Mutating a minibinder against an extensin-like C-terminal domain-containing protein

The target is an extensin-like C-terminal domain-containing protein from Alphaproteobacteria.

Target sequence: MPRDGSIAAARQKTDRFAGPTALCGGQRRRPWPALALLTLLAACAAPPPGAKPVPSPVPAEGNCLDRLKVYDMDYKPVADGGSAACPIRDAVEVTRVGQAKLSRPAVMTCALAEQLSAFEGIFVQPAAARTLGSPVTTIHHYGTYACRRATGKASRMSEHAKANAIDIGIFETAKGDKVSVARHWNGRDAYAEFLKQVGQGACTLFTGVLGPDSDSAHRDHFHFDMGPWAFCQLNPVDPRKLRK

Starting binder sequence: MDKEVFNFLKENTKILLEINMKQHGIDKETREEALKEYDKVFEKLYKKVKGLPTSDVARIFQYIRYEFLQYLKQ

Co-folded model of the target and the binder:
């Protein structure tokens, strides 16, 4: 039987096959994600009153643990725990986000883990490509969970008290750069440019962002949290102009 | 969300998509086609998402990147 002129032959042509056959019963080529996503965004916007729920692969309505499945990370769920003063709820233990290992495993809220994975992918790796010429392979952190009050807020527990914050001190690249918040934040070189790019990017993803421009307690790290208080305590700067 | 922030998120996510495609051994011609389709998606996207919090927009962008990768890895 000729393979030519069939739906399978046309699909082979459009799919740039070297030799696979789709003579019959072959899978239809799915549209590019653009078409499927445009339909899903219509469902995710504001559904009209009385509209039937439709199945949506867009994670905007799913719980956080279901959303983590689309991220490139190594994690495991952690049972609820902590103490009454410092509860740990809806948490995961994370060891890797994208290309970057954490310097040690860290227990954090699912919301923080989701945003940390997004931060690595959207800001860290593109900034590393632009400024360092090598991917970041390790994020060195000072921890996530600590049962203590917020700095300067005697009446409020720190977001670390809920495992809802992370303190990051060093980004290490595959080629051996060790970009240190403590050492390089105030410079004008590629390391400073990298830190300024990722710090400003963090303010688009995390609810709270502190660092060397905030106070002396944060001179040697970034603090990122998913708490109820929105702040970005990093001085605005165009990182691309630092090396002028 | 203003357009400048939207474009910044878009371009960074595009860089990430290319990195991911290279990691999965996707050939250059296919990567170039995927990046063209990526741009087409984002031409239409701003008006649909400009009223959302930036973190929700970033989540949508990560989902778009994920869908592109799933399509290409098969």
């Amino acid at each position: 039987m000729p393979r030519d002129g069939s739906i399978a032959a046309a699909r082979q042509k459009t799919d740039r096959f070297a030799g696979p056959t789709a003579l019959c019963g072959g899978q239809r080529r799915r549209p590019w994600p653009a078409l499927a996503l445009l339909t899903l965004l219509a469902a995710c916007a504001a559904p009209p009153p009385g509209a039937k729920p439709v199945p949506s692969p867009v994670p905007a309505e799913g719980n956080c643990l279901d959303r983590l499945k689309v991220y490139d990370m190594d994690y495991k769920p952690v049972a609820d725990g902590g103490s009454a003063a410092c509860p740990i709820r809806d948490a995961v233990e994370v060891t890797r986000v994208g290309q970057a290992k954490l310097s040690r495993p860290a227990v954090m809220t699912c919301a923080l883990a989701e945003q940390l994975s997004a931060f690595e992918g959207i800001f860290v790796q593109p900034a590393a490509a632009r400024t360092l010429g090598s991917p970041v392979t390790t994020i060195h952190h000072y921890g996530t969970y600590a049962c203590r009050r917020a700095t300067g807020k005697a009446s409020r527990m720190s977001e670390h008290a809920k495992a809802n914050a992370i303190d990051i001190g060093i980004f290490e690249t595959a080629k051996g750069d060790k970009v240190s918040v403590a050492r390089h934040w105030n410079g004008r070189d590629a390391y400073a440019e990298f830190l300024k790019q990722v710090g400003q990017g963090a303010c688009t993803l995390f609810t709270g962002v502190l660092g060397p421009d905030s106070d002396s307690a944060h001179r040697d790290h970034f603090h990122f949290d998913m708490g109820p208080w929105a702040f970005c305590q990093l001085n605005p700067v165009d990182p691309r102009k630092l090396r002028k | 969300m203003d357009k400048e922030v939207f474009n910044f998120l878009k371009e960074n996510t595009k860089i990430l998509l290319e990195i991911n495609m290279k990691q999965h051994g996707i050939d250059k011609e296919t990567r170039e086609e995927a990046l063209k389709e990526y741009d087409k998606v984002f031409e239409k996207l701003y008006k649909k998402v400009k009223g959302l919090p930036t973190s929700d927009v970033a989540r949508i962008f990560q989902y778009i990147r994920y869908e592109f990768l799933q399509y290409l890895k098969q």

All structures and binding effects here are computed predictions, and none has been measured in an experiment.

1. Suppose N12D+E37Y+R65K is introduced into the starting binder, our first template. What happens to binding? Result: It probably weakens greatly, so the template stays. In the template, N12 hydrogen-bonds to target R130 and the backbone of target I122, E37 rests on target W32, and R65 grazes target V70. The mutant cannot be placed reliably, so its contacts are unknown. Aspartate lacks the amide hydrogen that asparagine can donate to a backbone carbonyl, which may matter, but any of the three mutations could be responsible.

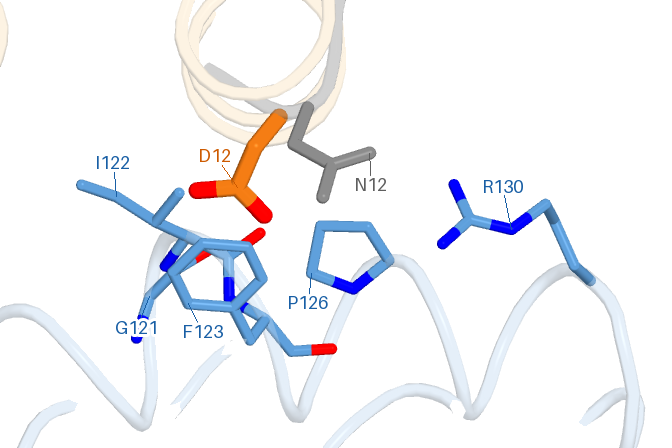
N12D laid onto the template's pose near target G121, I122, F123, P126 and R130, with the old side chain gray, the new one orange and target residues blue. Only one of the repeated predictions is pictured each time, with dashes for its possible hydrogen bonds; some don't hold up in repeat predictions, and the text doesn't count them.

2. Is Q62H harmful or helpful? Result: Neither, according to the prediction, and the template stands. Q62, in the binder's third helix, lies against target Y71 and I122. Histidine keeps only the tyrosine contact, while a shift in pose brings binder F8 onto target L242. The loss and the gain may offset each other.

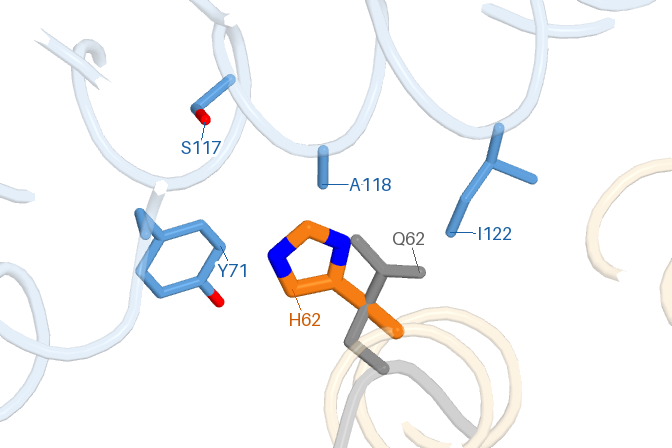
Q62H beside target Y71, S117, A118 and I122.

3. Would I15F+Q23H+T54Q bind any differently from the template? Result: Yes, it is predicted to bind more weakly, and it is set aside. In the first helix, F15 extends isoleucine's contact with target P126 to A129 and R130, but H23 loses glutamine's hydrogen bond to target Q99. In the third helix, Q54 still meets target T204. The binder also moves, and its N12 loses the bond to the target backbone. The lost hydrogen bonds may outweigh the added packing, though no single mutation can be blamed.

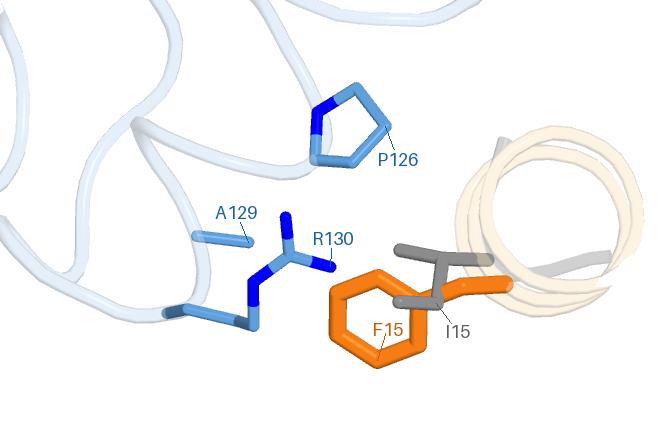
I15F with target P126, A129 and R130.

4. A quick check on K48S: gain, loss, or wash? Result: A predicted wash, so lysine stays. From the second helix, its long side chain lies across target L38 and L41, whereas serine only brushes L41. That packing seems to contribute little.

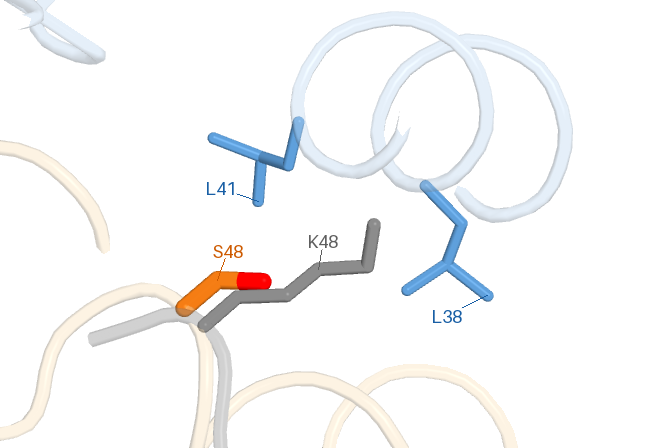
K48S next to target L38 and L41.

5. Would L16S make the binder better? Result: Probably, yes. The predicted gain is large, and this mutant becomes the template. Leucine in the first helix presses against target G121, while serine hydrogen-bonds to that glycine's backbone. Glycine leaves its backbone accessible, so a small polar partner plausibly suits it and lets the helices settle differently. In the new pose, binder Q62 bonds to target S117, binder R65 meets target G121, and binder N12 trades its bond to target I122 for packing against target F123.

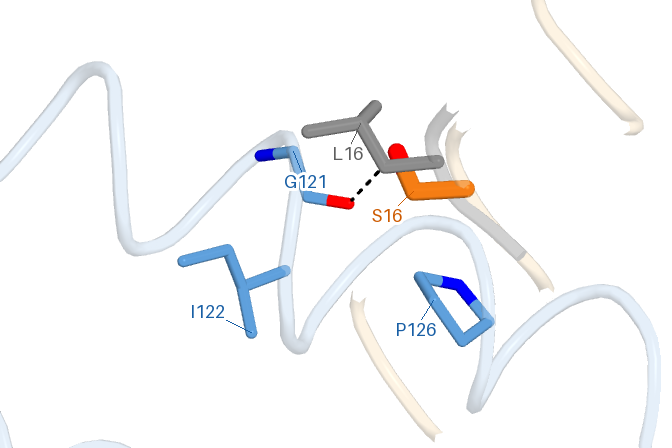
L16S facing target G121, I122 and P126.

6. Suppose Q62K goes into this new template. How does binding respond? Result: It is expected to weaken sharply, and the mutation is dropped. Binder Q62 now sits against target Y71 and A118 and bonds to both the side chain and backbone of target S117. No reliable pose emerges with lysine. A long, charged side chain may be unable to reproduce those bonds in such close quarters.

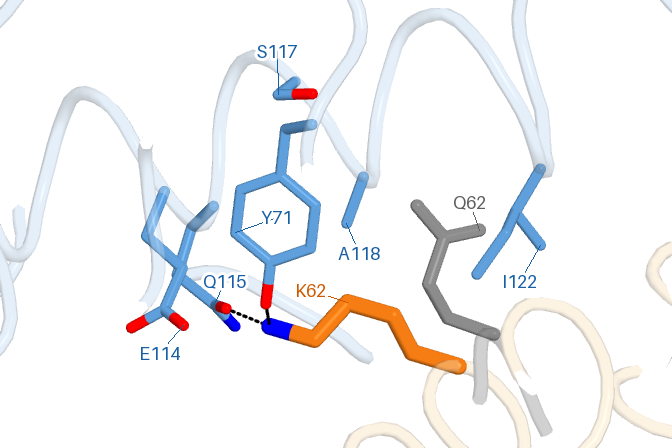
Q62K among target Y71, E114, Q115, S117, A118 and I122.

7. With S16 in the binder, is Q62H harmful or helpful? Result: Helpful, by prediction, and it joins the template. Like glutamine, histidine contacts target Y71 and A118 and bonds to S117, but its backbone partner is A118 instead of S117. As the pose adjusts, the backbone of binder S55 bonds to target Q115, and binder A58 and Y63 reach target L205 and Y71, respectively. This mutation makes no apparent difference in mutant 2, and only L16S separates the two backgrounds. Serine presumably positions the binder so that the ring can form its bonds.

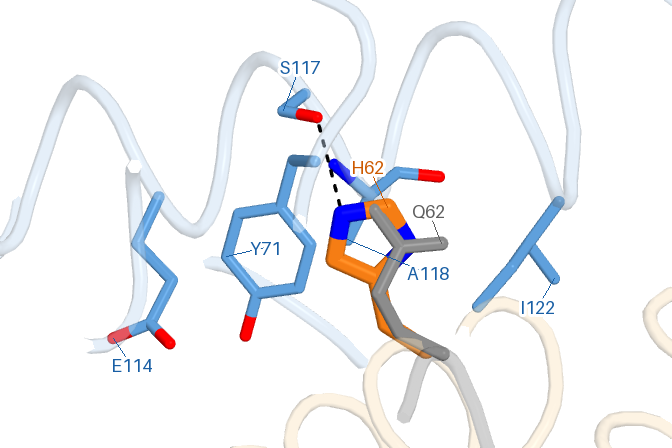
Q62H among target Y71, E114, S117, A118 and I122.

8. Would S16Y change how the binder holds the target? Result: Yes, modelled binding is far weaker, so serine stays. Tyrosine loses the bond to the backbone of target G121 and only skims G121 and P126. The binder shifts and gives up contacts with target Q99, W32 and Q115. With both leucine and tyrosine trailing serine, the likely lesson is that this spot has little room for bulk.

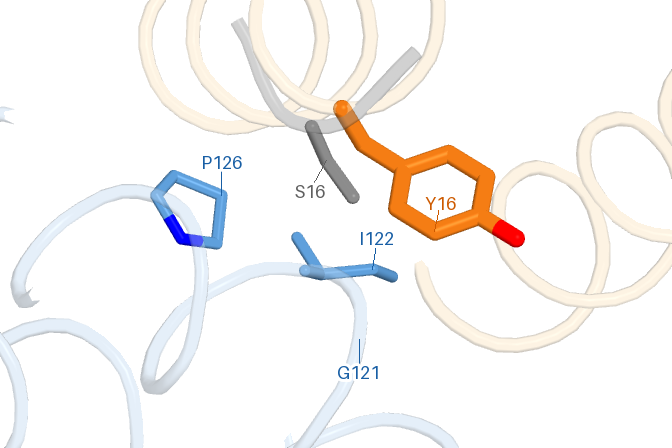
S16Y facing target G121, I122 and P126.

9. Gain, loss, or wash for Q70K? Result: A wash in the prediction, leaving the template as it is. Neither glutamine nor lysine at this third-helix position keeps hold of the target, so the added charge probably has little to act on.

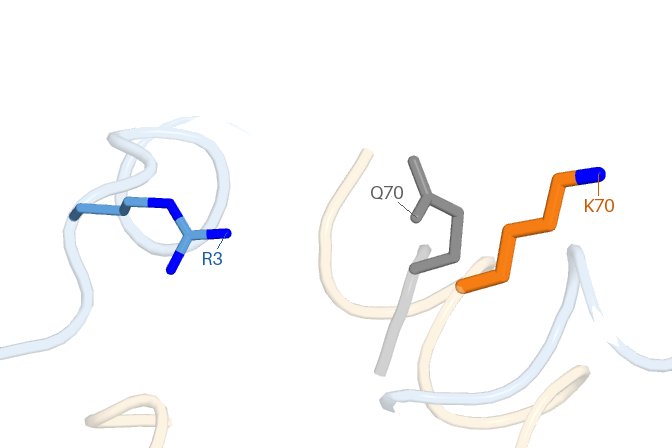
Q70K with target R3.

10. Would D56T improve the binder? Result: Probably not; predicted binding looks unchanged, and aspartate stays. The pose moves, but neither residue makes lasting target contact from this spot early in the third helix. Its negative charge appears dispensable.

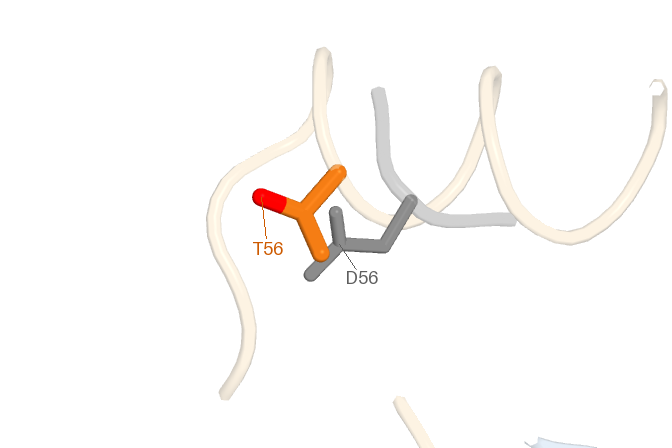
D56T, with no target residue near enough to draw.

11. Suppose S16Y+N20Q+S55N is introduced. What becomes of binding? Result: It likely falls a long way, and the mutant is discarded. Binder Y16 leans on target G121 without serine's hydrogen bond. Further along the first helix, Q20 just reaches target Q99, where N20 has no stable partner. In the third helix, S55 packs against target L205 and bonds through its backbone to target Q115 and T204, while N55 makes only glancing contacts. S16Y alone gives a large predicted loss, so the other two mutations cannot be judged here.

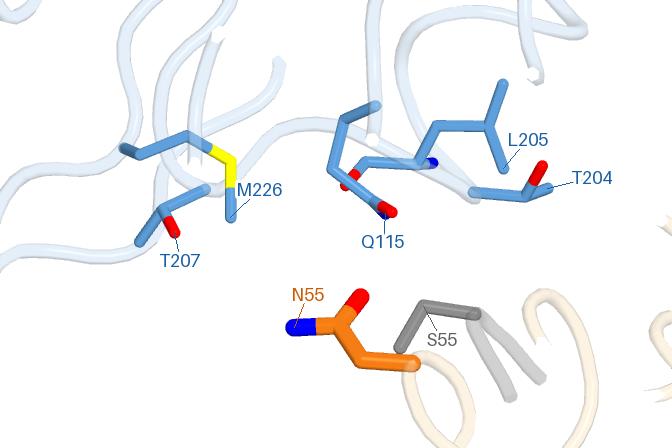
S55N near target Q115, T204, L205, T207 and M226.

12. Is I15E+S55V+E67Q harmful or helpful? Result: Helpful, as computed, and all three enter the template. Binder E15 keeps isoleucine's packing against target P126 and adds a salt bridge to the positively charged target R130. V55 retains the backbone bond to target Q115, loses the one to T204, and spreads its nonpolar side chain over target L205, F206 and T207. In the third helix, Q67 touches target P33 just as glutamate does. The salt bridge and the wider packing are both plausible causes, but neither is tested alone.

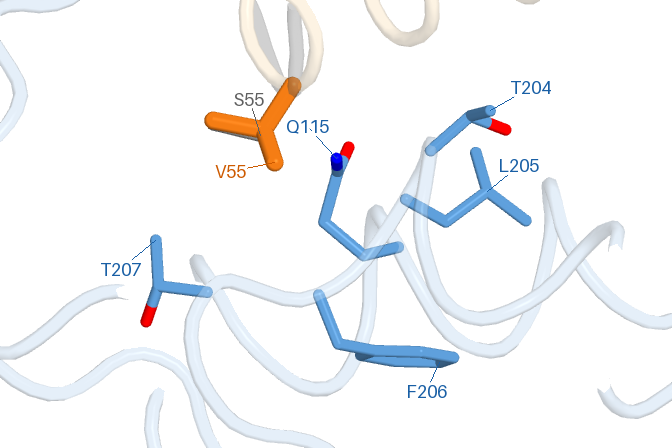
S55V near target Q115, T204, L205, F206 and T207.

13. Would E33S bind any differently from the template? Result: No, essentially no differently in the model, and it is not kept. In this template, E33 of the second helix has no settled target partner, and serine barely reaches target W32. Elsewhere, the shifted binder gains contacts with target L242, R130 and R30 and loses some with L35, L37 and L38, apparently an even exchange.

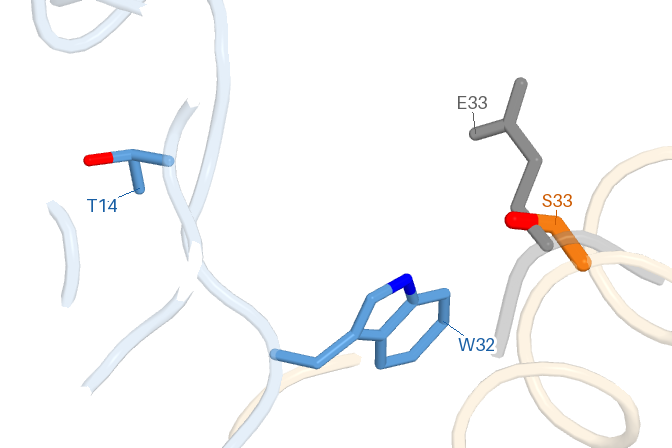
E33S with target T14 and W32.

14. A quick check on V5T+D56I+Y71E: gain, loss, or wash? Result: A computed wash, so the template holds. Binder position 5, in the first helix, only grazes the target with either residue. I56 gains a contact with target P57 that aspartate lacks. Late in the third helix, binder Y71 lies against target R30, W32 and P33, and glutamate gives all that up. Either the tyrosine contributes little or the other mutations compensate.

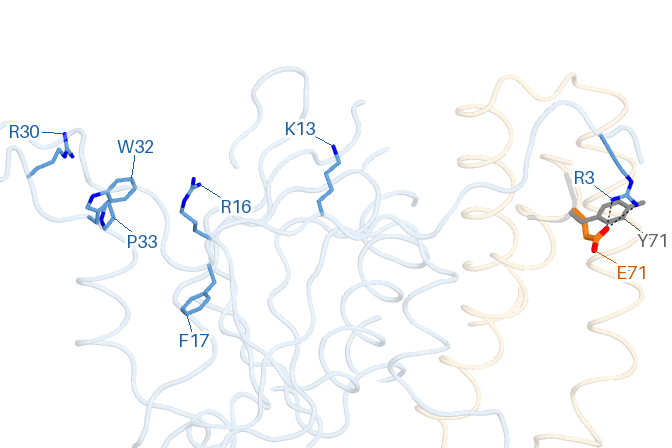
Binder Y71E with target R3, K13, R16, F17, R30, W32 and P33.

15. Would V55L make the binder better? Result: Probably not; modelled binding is about the same, and valine stays. Leucine keeps the contact with target L205 but loses those with F206 and T207, along with the backbone bond to Q115. Binder I19 meanwhile picks up target Q125. This suggests that valine's particular contacts are not essential and that either nonpolar side chain can serve.

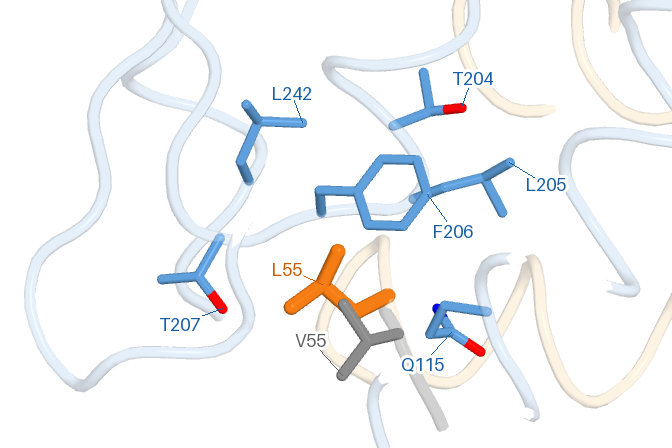
V55L near target Q115, T204, L205, F206, T207 and L242.

16. Suppose the binder carries Q74T. What happens to its binding? Result: Little change is predicted, and glutamine is retained. Q74, the binder's last residue, touches target K13, while the shorter threonine finds no regular partner. Chain ends are often mobile, which may be why this contact counts for little.

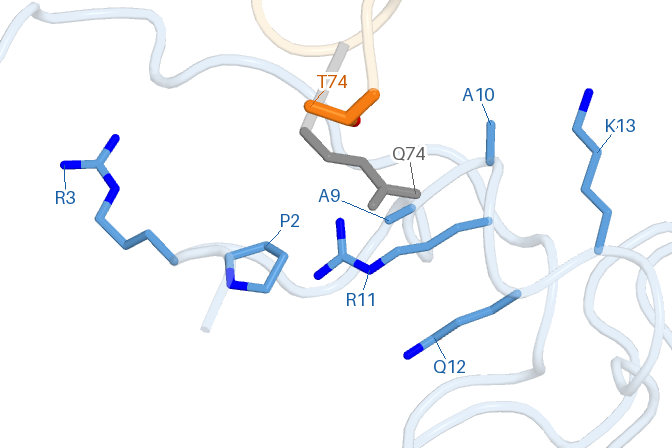
Q74T with target P2, R3, A9, A10, R11, Q12 and K13.

17. Is V41M harmful or helpful? Result: Neither, as far as the prediction shows, so valine remains. From the second helix, valine contacts target A34 and L35, and methionine contacts A34 and L38. One nonpolar contact replaces another along a target helix that seems to accept either shape.

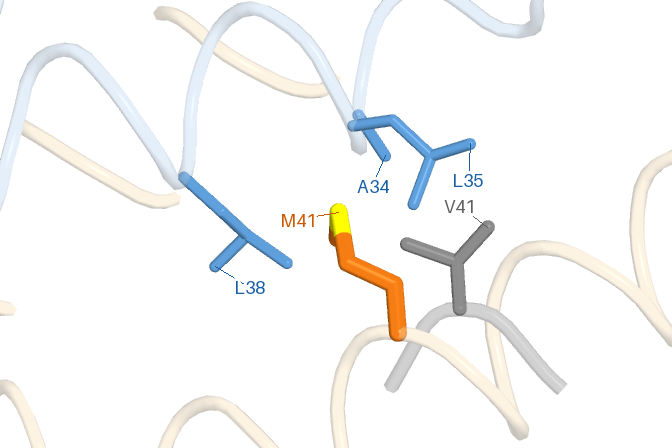
V41M beside target A34, L35 and L38.

The best design overall is mutant 12, which carries I15E+L16S+S55V+Q62H+E67Q. It is predicted to bind far better than the starting binder, with a confidently modelled interface.

Final binder sequence: MDKEVFNFLKENTKESLEINMKQHGIDKETREEALKEYDKVFEKLYKKVKGLPTVDVARIFHYIRYQFLQYLKQ

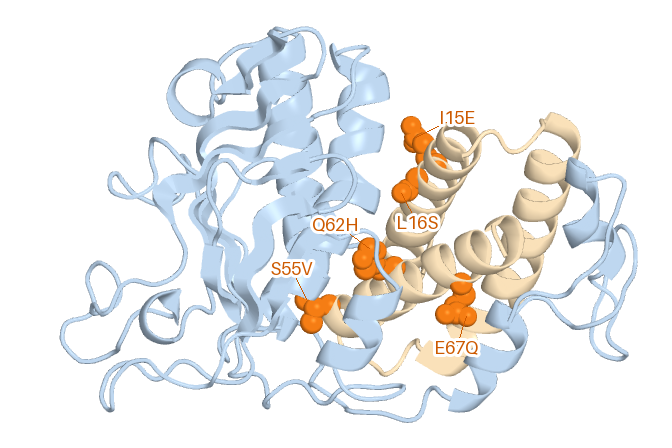
The final complex, with the target pale blue, the binder pale orange and the side chains that differ from the start as orange spheres.

So what does this target want from a binder? The predictions most clearly favor a small hydrogen-bonding side chain at binder position 16, where serine meets the backbone of target G121. Once that serine is present, they favor histidine at binder position 62, against target Y71, S117 and A118. With less certainty, because the mutations arrive together, they favor glutamate at position 15 opposite target R130 and a nonpolar residue, valine or leucine, at position 55 against target L205.

Much of the remaining modelled interface is aromatic or aliphatic. Binder F8 and L9 cover target F123 and T204, binder Y63 and Y66 lie on target V70 and Y71, and binder F68 and L72 meet target W32. None of these is mutated, so their importance is inferred from the structure alone.

The predictions disfavor bulk at binder position 16 and lysine at 62. They also suggest caution in replacing binder N12 and Q23, although each changes only alongside other mutations. The substitutions tried singly at binder positions 33, 41, 48, 56, 70 and 74 leave predicted binding about where it is.